The target was the ribosomal processing cysteine protease Prp from a Clostridiales bacterium, or possibly one domain of it: MIRVFVQYGQDGLIREFAVKGHAGHGEAGRDIVCAAVSAVAQTAVIGLTDVVGICPKMVQKDGLLHCILPDGMSEREQAMAGTVLRTMFAGLKSIKCGYPNLLSIVEREVD

The starting design was a 77-residue minibinder: GKSFDEVDFKNKDDVRRYARQLLEQVEDRDGKRAKLARIILRIFLFMLELVDGKNFPRFISKAAPPTLKAAKKAINQ

Predicted structure:
């Protein structure tokens, strides 16, 4: 199972996300779902670094992609990063709708 | 239409045209694979329009080939 985590900030923008899991062995369709999730998430990260121009905290190892937006972003950077991440998340939710047993999504608001 | 190997990944219009070509192949299809391909392609096309001219080469070199390969795999398997 692929696990997706999203943390919102007080402004309602996504501030952090994580994608964890491996393509399961033996089940048809898992490889293509993993490829789709990876493509969507990695495209979003590249959008943050190479289009928005911010430097998030990143971990990418052992089937984990973890991304935390930096402090001190300008209003323009926040708006652009928000758009990128909301688009990514809409895509991940759509994948879950088609493959509900392969994807788990958890959203967390500010405590 | 073009094959993946014929796409000029340095040309935004060529990349957009190929992505739209793939989307057209699956727009009318039923099934989970077609839906998956549409999700990948629509997100990619949205992000492609966010990229300005200065950032396009970096975005394309990093994101477009693996993304379009994933969409093609979903369409053709």
């Amino acid at each position: 199972m692929i696990r997706v985590f999203v943390q919102y900030g007080q402004d309602g923008l996504i501030r952090e996300f994580a994608v964890k899991g491996h393509a399961g062995h033996g089940e048809a369709g898992r490889d293509i779902v993993c490829a789709a999730v990876s493509a969507v998430a990695q495209t979003a990260v590249i959008g943050l670094t190479d289009v928005v121009g911010i430097c998030p905290k990143m971990v990418q190892k052992d089937g984990l992609l973890h991304c935390i937006l930096p402090d001190g972003m300008s209003e323009r950077e926040q708006a652009m990063a928000g758009t990128v991440l909301r688009t990514m998340f809409a895509g991940l939710k759509s994948i879950k709708c088609g493959y509900p047993n392969l994807l788990s999504i958890v959203e967390r608001e500010v405590d | 239409g073009k094959s993946f190997d014929e796409v000029d990944f340095k040309n935004k219009d060529d990349v957009r045209r190929y992505a739209r070509q793939l989307l057209e192949q699956v727009e009318d299809r039923d099934g989970k694979r077609a839906k998956l391909a549409r999700i990948i392609l629509r997100i990619f096309l949205f992000m492609l329009e966010l990229v300005d001219g200065k950032n396009f080469p970096r975005f394309i070199s990093k994101a477009a080939p693996p993304t379009l390969k994933a969409a093609k795999k979903a369409i053709n398997q």

The site lay mainly on helical stretches of the target, from D31 to V51 and from T83 to G98, with Y99 in an adjoining loop. All structures and binding effects were computational predictions, not experimental measurements. The starting design could not be placed on the target with confidence. Below, residues belong to the binder unless labelled as the target's.

## Variant 1: G53A and K62R

When G53A and K62R were introduced, the predicted complex was tighter. R62, in helix 3, packed against target I46, while A53, in a loop, made no lasting contact. Arginine's longer reach may have helped, but the two effects were not separated. This became the best design so far.

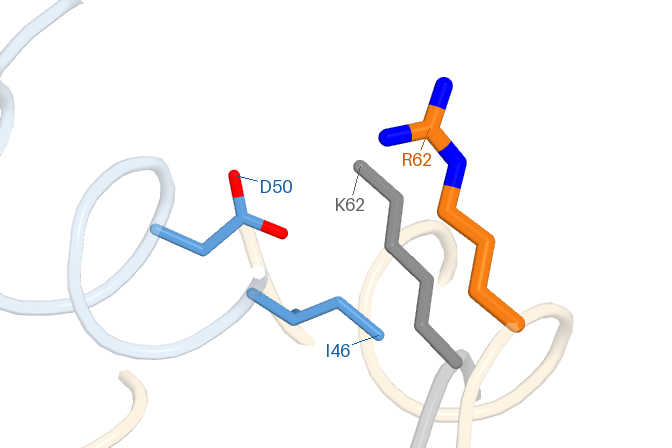
K62R near target I46 and D50, with the old side chain gray, the new one orange and target residues blue. The close-ups each come from a single predicted structure, whose polar contacts are dashed; a bond that most other predictions lack is treated as absent in the text.

## Variant 2: R58Y

R58Y appeared detrimental to predicted binding and was not kept. R58, in helix 3, had rested against target D50; with tyrosine, no reliable pose emerged. Losing a positive charge beside an aspartate was a plausible cause.

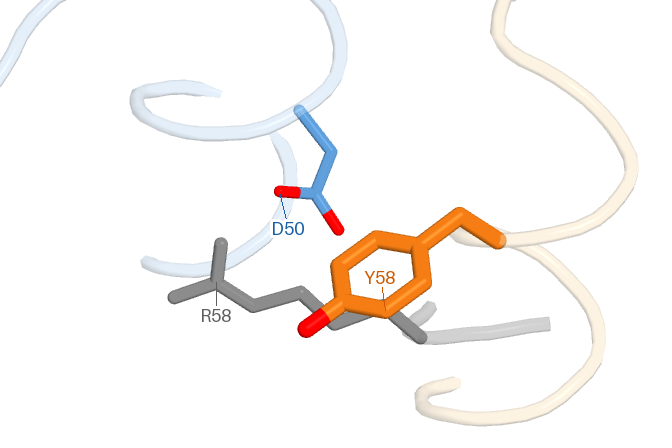
R58Y beside target D50.

## Variant 3: I39A, N55S and R58L

Together, I39A, N55S and R58L greatly lowered predicted affinity and were discarded. I39, in helix 2, had packed against target G91, S94 and I95. In helix 3, N55 had hydrogen-bonded to the backbone of target D50, which R58 also touched. The pose became uncertain, perhaps because shorter side chains loosened both patches.

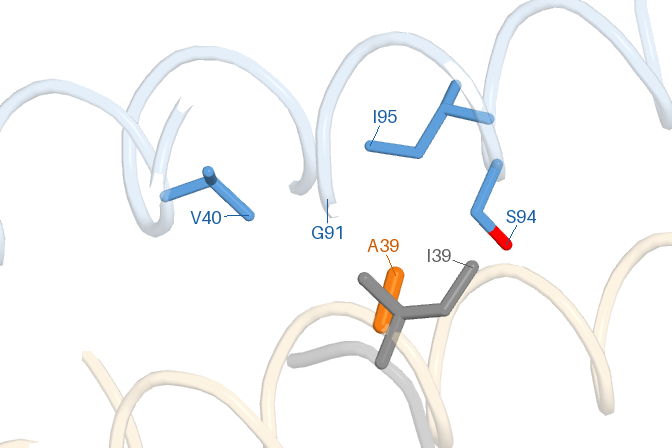
I39A among target V40, G91, S94 and I95.

## Variant 4: K73N

With K73N, the modelled complex was much weaker, so lysine stayed. K73, in helix 3, had formed a salt bridge with target D31 and lain against target I32. Short, neutral asparagine probably could replace neither interaction, and the binder had no dependable placement.

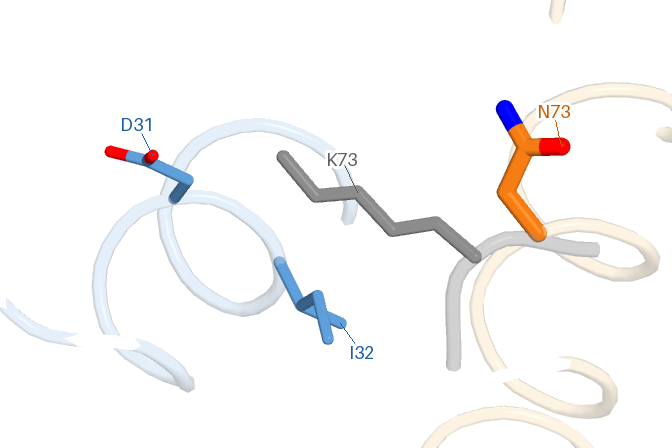
K73N near target D31 and I32.

## Variant 5: K35N, M47Y and F59L

K35N, M47Y and F59L appeared jointly unfavorable for predicted binding and were dropped. K35 had only grazed target S94 and C97, whereas M47 had packed on target T43 and V84, and F59 on target T43 and I46. Reshaping these two hydrophobic side chains may explain why no clear pose remained.

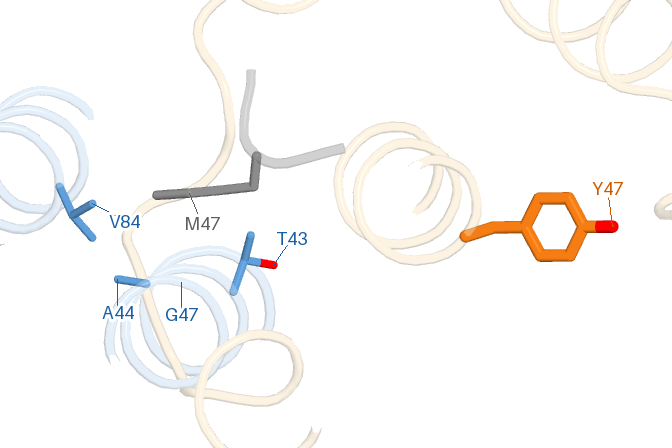
M47Y, overlaid on the earlier design's pose, near target T43, A44, G47 and V84.

## Variant 6: T67L

T67L lowered predicted affinity and was set aside. T67, in helix 3, had lightly touched target A39 and T43. Leucine added bulk and removed a hydroxyl, either of which might have unsettled the pose, now uncertain.

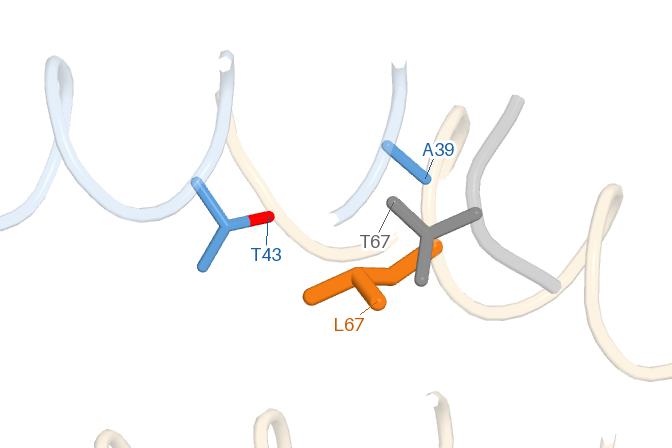
T67L facing target A39 and T43.

## Variant 7: I43E

When I43E was introduced, the predicted complex was much tighter, giving a new best design so far. I43, in helix 2, had packed on target V40; glutamate kept that contact and also reached target T43. Its greater length and polar tip may have suited this partly polar surface, although the added contact hardly explained so large a gain.

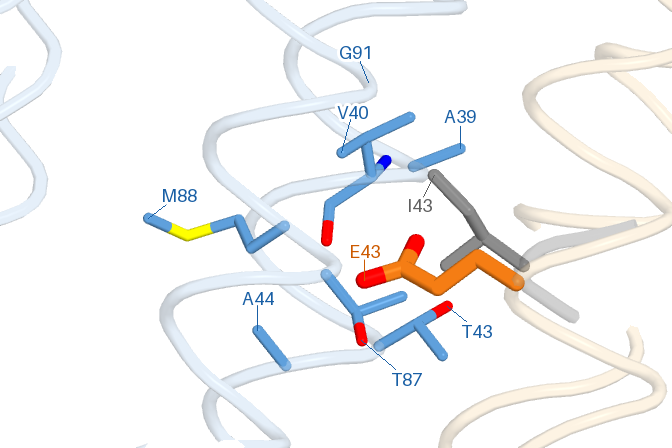
I43E among target A39, V40, T43, A44, T87, M88 and G91.

## Variant 8: K10N, R33S and K35H

K10N, R33S and K35H appeared beneficial to predicted binding, and all were carried forward. Loop position 10 stayed clear of the target. In helix 2, R33 had brushed target G29, I32 and Y99, while serine brushed only Y99. K35 had packed on target S94, and histidine now hydrogen-bonded to it. That bond was a plausible, though unisolated, source of the gain.

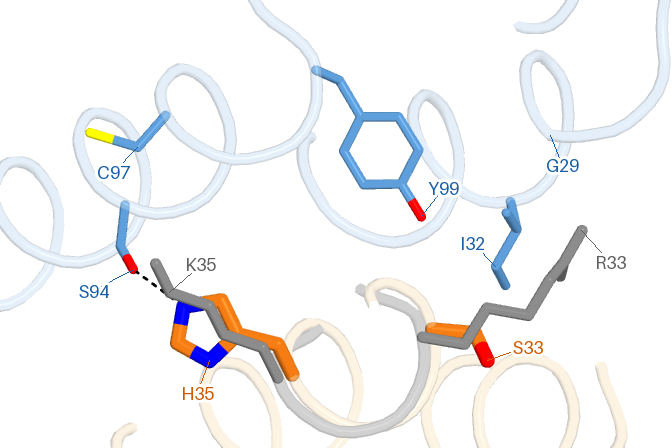
K35H and R33S near target G29, I32, S94, C97 and Y99.

## Variant 9: K32N, F44L and F59L

The combination of K32N, F44L and F59L sharply reduced predicted affinity and was rejected. N32 preserved lysine's contacts with target G98 and Y99, and L44 lost only a faint touch on target T43. L59 still met target I46 but lost both packing and a backbone hydrogen bond to target D50, making it the likeliest cause. I40 and A74 also lost contacts.

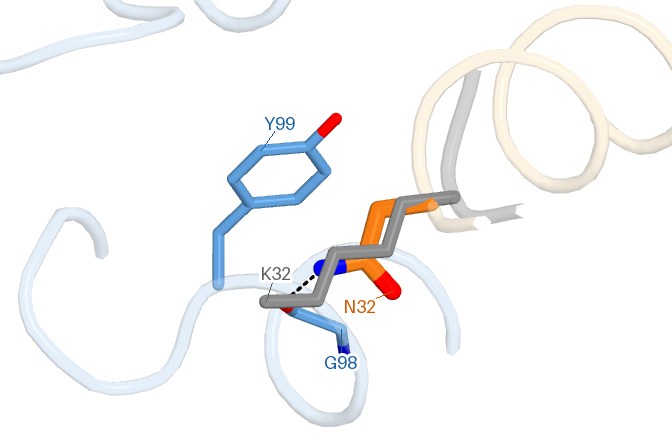
K32N beside target G98 and Y99.

## Variant 10: E43A, R58A and Q77S

With E43A, R58A and Q77S, the computed complex was far weaker, and none was retained. E43 had packed on target V40 and T43, R58 had by now formed a salt bridge with target D50, and terminal Q77 had touched target I32. Trimming all three probably removed too much support, as no convincing pose survived.

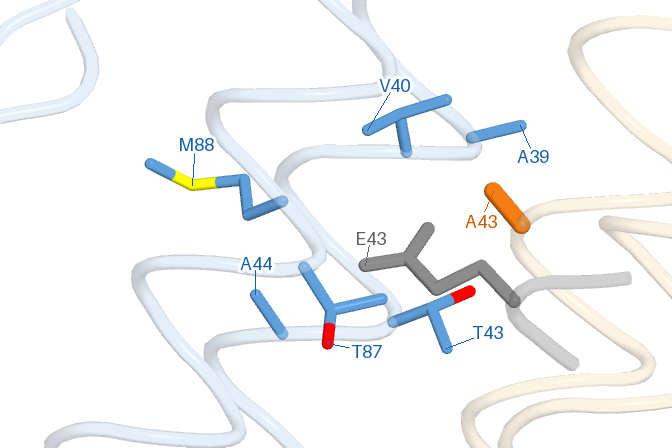
E43A near target A39, V40, T43, A44, T87 and M88.

## Variant 11: M47E

M47E appeared highly detrimental to predicted binding, so methionine remained. M47, in helix 2, had packed on target V84; glutamate met target T43 instead. The binder shifted, and E43, F59 and K73 each lost a contact. A charge was probably ill suited to the nonpolar surface of target V84.

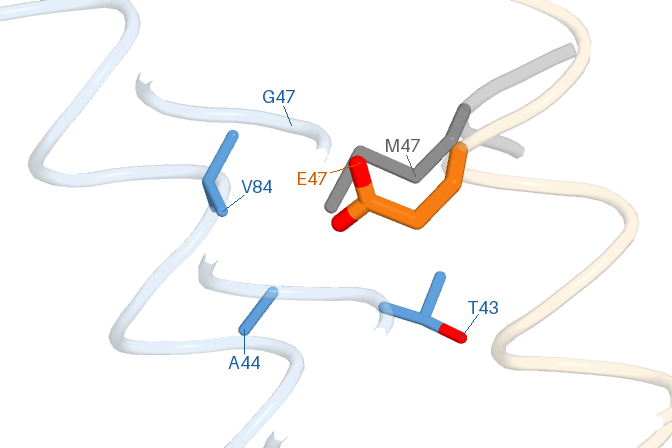
M47E among target T43, A44, G47 and V84.

## Variant 12: I40F and A74T

I40F and A74T cut predicted affinity severely and were abandoned. I40, in helix 2, had fitted against target A36 and A39, and A74, in helix 3, against target I32. Both replacements were larger, so crowding may explain the lack of a credible pose.

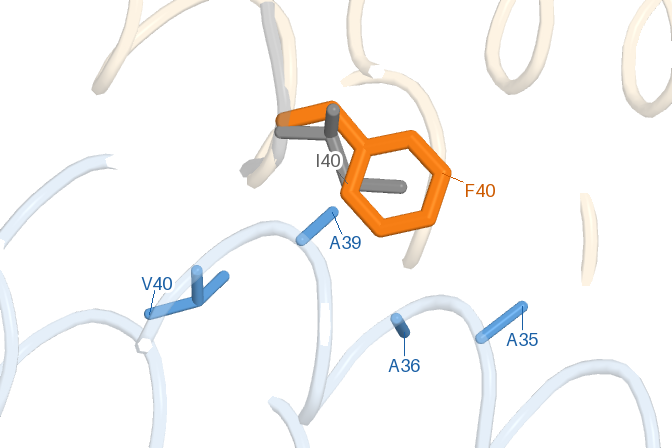
I40F facing target A35, A36, A39 and V40.

## Variant 13: L36I and F59M

When L36I and F59M were introduced, the predicted complex was much weaker, and both were discarded. L36, in helix 2, had nestled among target I32, V33, A36, I95 and Y99; isoleucine, which branches nearer the backbone, reached only the last two. M59 kept target I46 but lost target D50. E43 moved toward target T87 and G91, suggesting a wider disturbance.

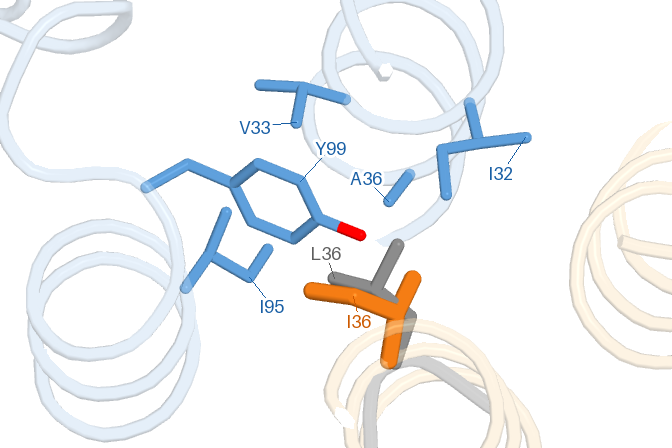
L36I among target I32, V33, A36, I95 and Y99.

## Variant 14: A74L

A74L appeared very harmful to predicted binding and was not adopted. Leucine touched target I32 as alanine had, but A70 left target A35, and N55 and F59 lost their hydrogen bonds to target D50. The extra bulk may have levered helix 3 out of position.

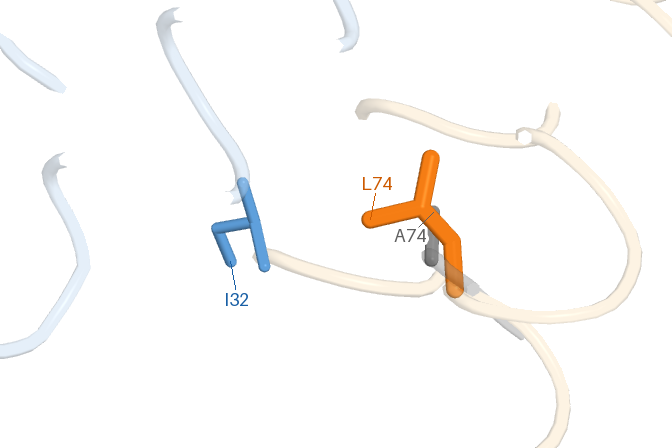
A74L against target I32.

## Variant 15: E43D

E43D greatly lowered predicted affinity, so glutamate was retained. Where E43 had packed on target V40 and T43, aspartate only skimmed these and target T87. I40 lost target A39, and F59 lost target D50. Since the charge was unchanged, side-chain length seemed to matter.

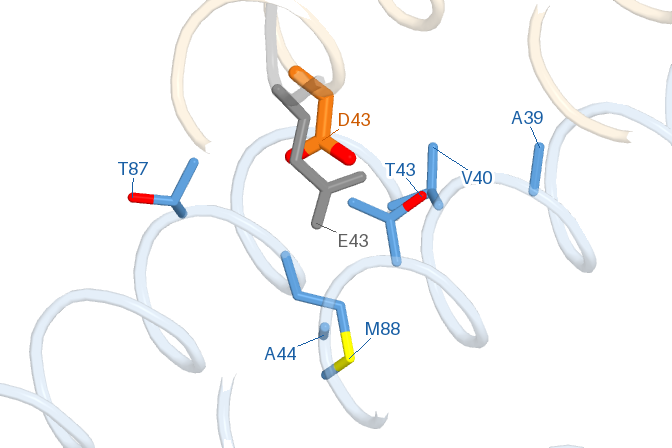
E43D near target A39, V40, T43, A44, T87 and M88.

## Variant 16: N11S, E43V and T67V

With N11S, E43V and T67V, the modelled complex was far weaker, and all were dropped. Loop position 11 made no steady contact before or after. V43 kept target V40 but no longer reached target T43. T67 had by this stage hydrogen-bonded to target T43, which valine, lacking a hydroxyl, could not do. Either loss may have contributed, and I40 and F59 again lost contacts.

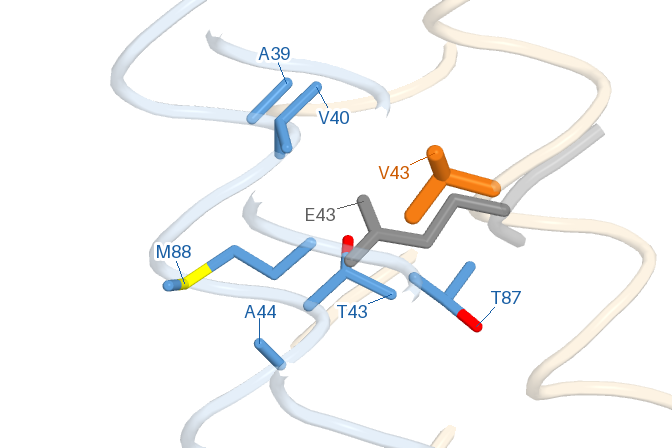
E43V near target A39, V40, T43, A44, T87 and M88.

## Variant 17: L36W

L36W appeared strongly detrimental to predicted binding and was rejected. Tryptophan was probably too large for the hydrophobic pocket that leucine had filled between target I32, V33, A36, I95 and Y99, and the binder could no longer be placed reliably.

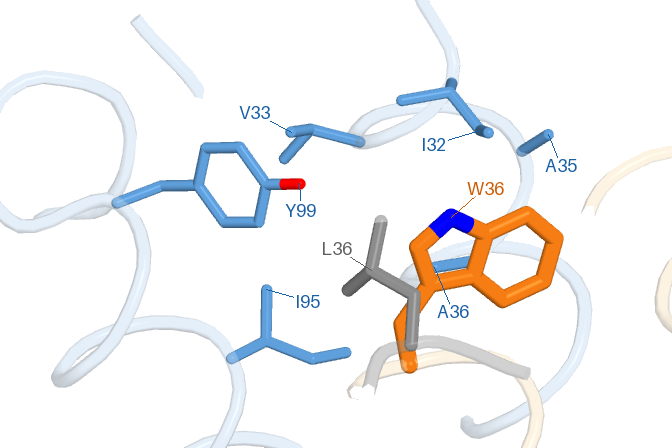
L36W among target I32, V33, A35, A36, I95 and Y99.

## Variant 18: F46Y, R62K and A74N

F46Y, R62K and A74N together lowered predicted affinity steeply and were not kept. Y46 preserved phenylalanine's packing on target T83 and T87, and N74 still touched target I32. K62 kept the salt bridge to target D50 but lost arginine's hydrogen bond to target T49. N55 and F59 lost their hydrogen bonds to target D50, as with A74L, so enlarging position 74 may have shared the blame.

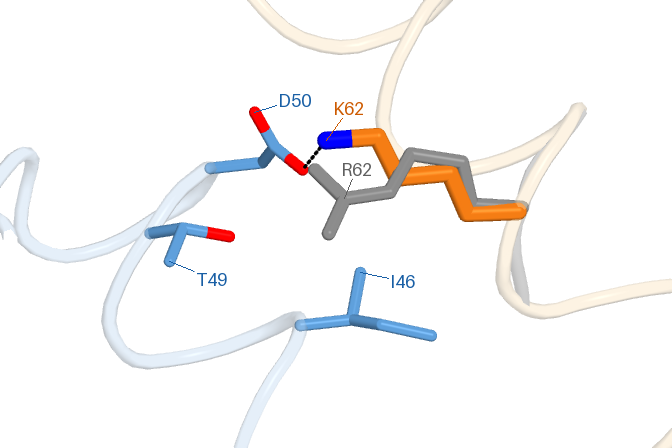
R62K near target I46, T49 and D50.

## Variant 19: R62F

When R62F was introduced, the predicted complex was much weaker, so arginine stayed. R62 had packed on target I46, hydrogen-bonded to target T49 and paired with the charge of target D50. Phenylalanine could supply neither polar interaction, which probably explained the loss of a well-defined pose.

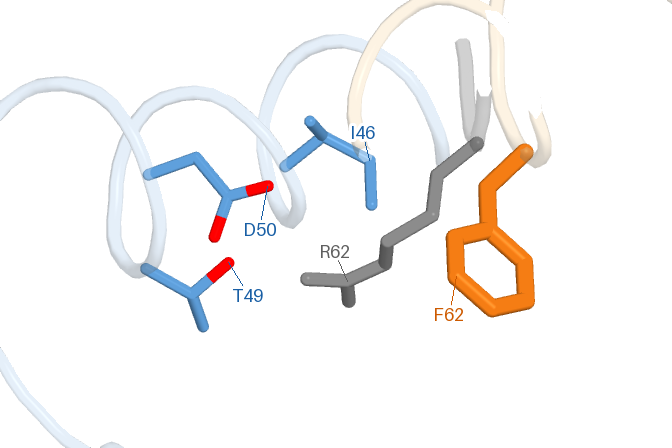
R62F near target I46, T49 and D50.

## The resulting design

The best design overall was variant 8, carrying K10N, R33S, K35H, I43E, G53A and K62R. It had a confidently modelled interface and was predicted to bind far better than the start: GKSFDEVDFNNKDDVRRYARQLLEQVEDRDGKSAHLARIILREFLFMLELVDAKNFPRFISRAAPPTLKAAKKAINQ

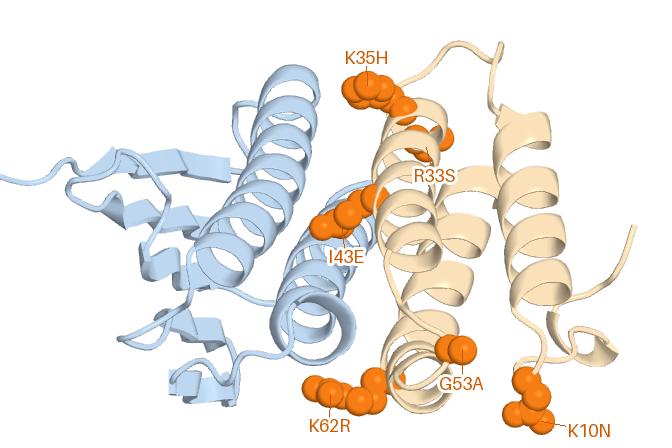
The final complex, with the target pale blue, the binder pale orange and side chains that differ from the start shown as orange spheres.

## What the target favored

Along helix 2, the predictions favored well-fitted hydrophobic side chains: L36 in the pocket around target I32 and I95, I39 against target G91 and I95, I40 against target A36 and A39, and M47 on target V84. Position 43 did best with glutamate, long enough to span target V40 and T43, while H35 offered target S94 a hydrogen bond.

Along helix 3, they favored N55, R58, F59 and R62 gathered around target D50, with the arginines supplying positive charge and F59 also covering target I46. T67 offered a hydroxyl to target T43, and long K73 and small A74 suited target I32. Support for H35, I39, I40, N55 and F59 came only from contacts and combined mutations.

The predictions argued against extra bulk at positions 36, 67 and 74, a negative charge at 47, shorter side chains at 43 and 73, and removing positive charge beside target D50.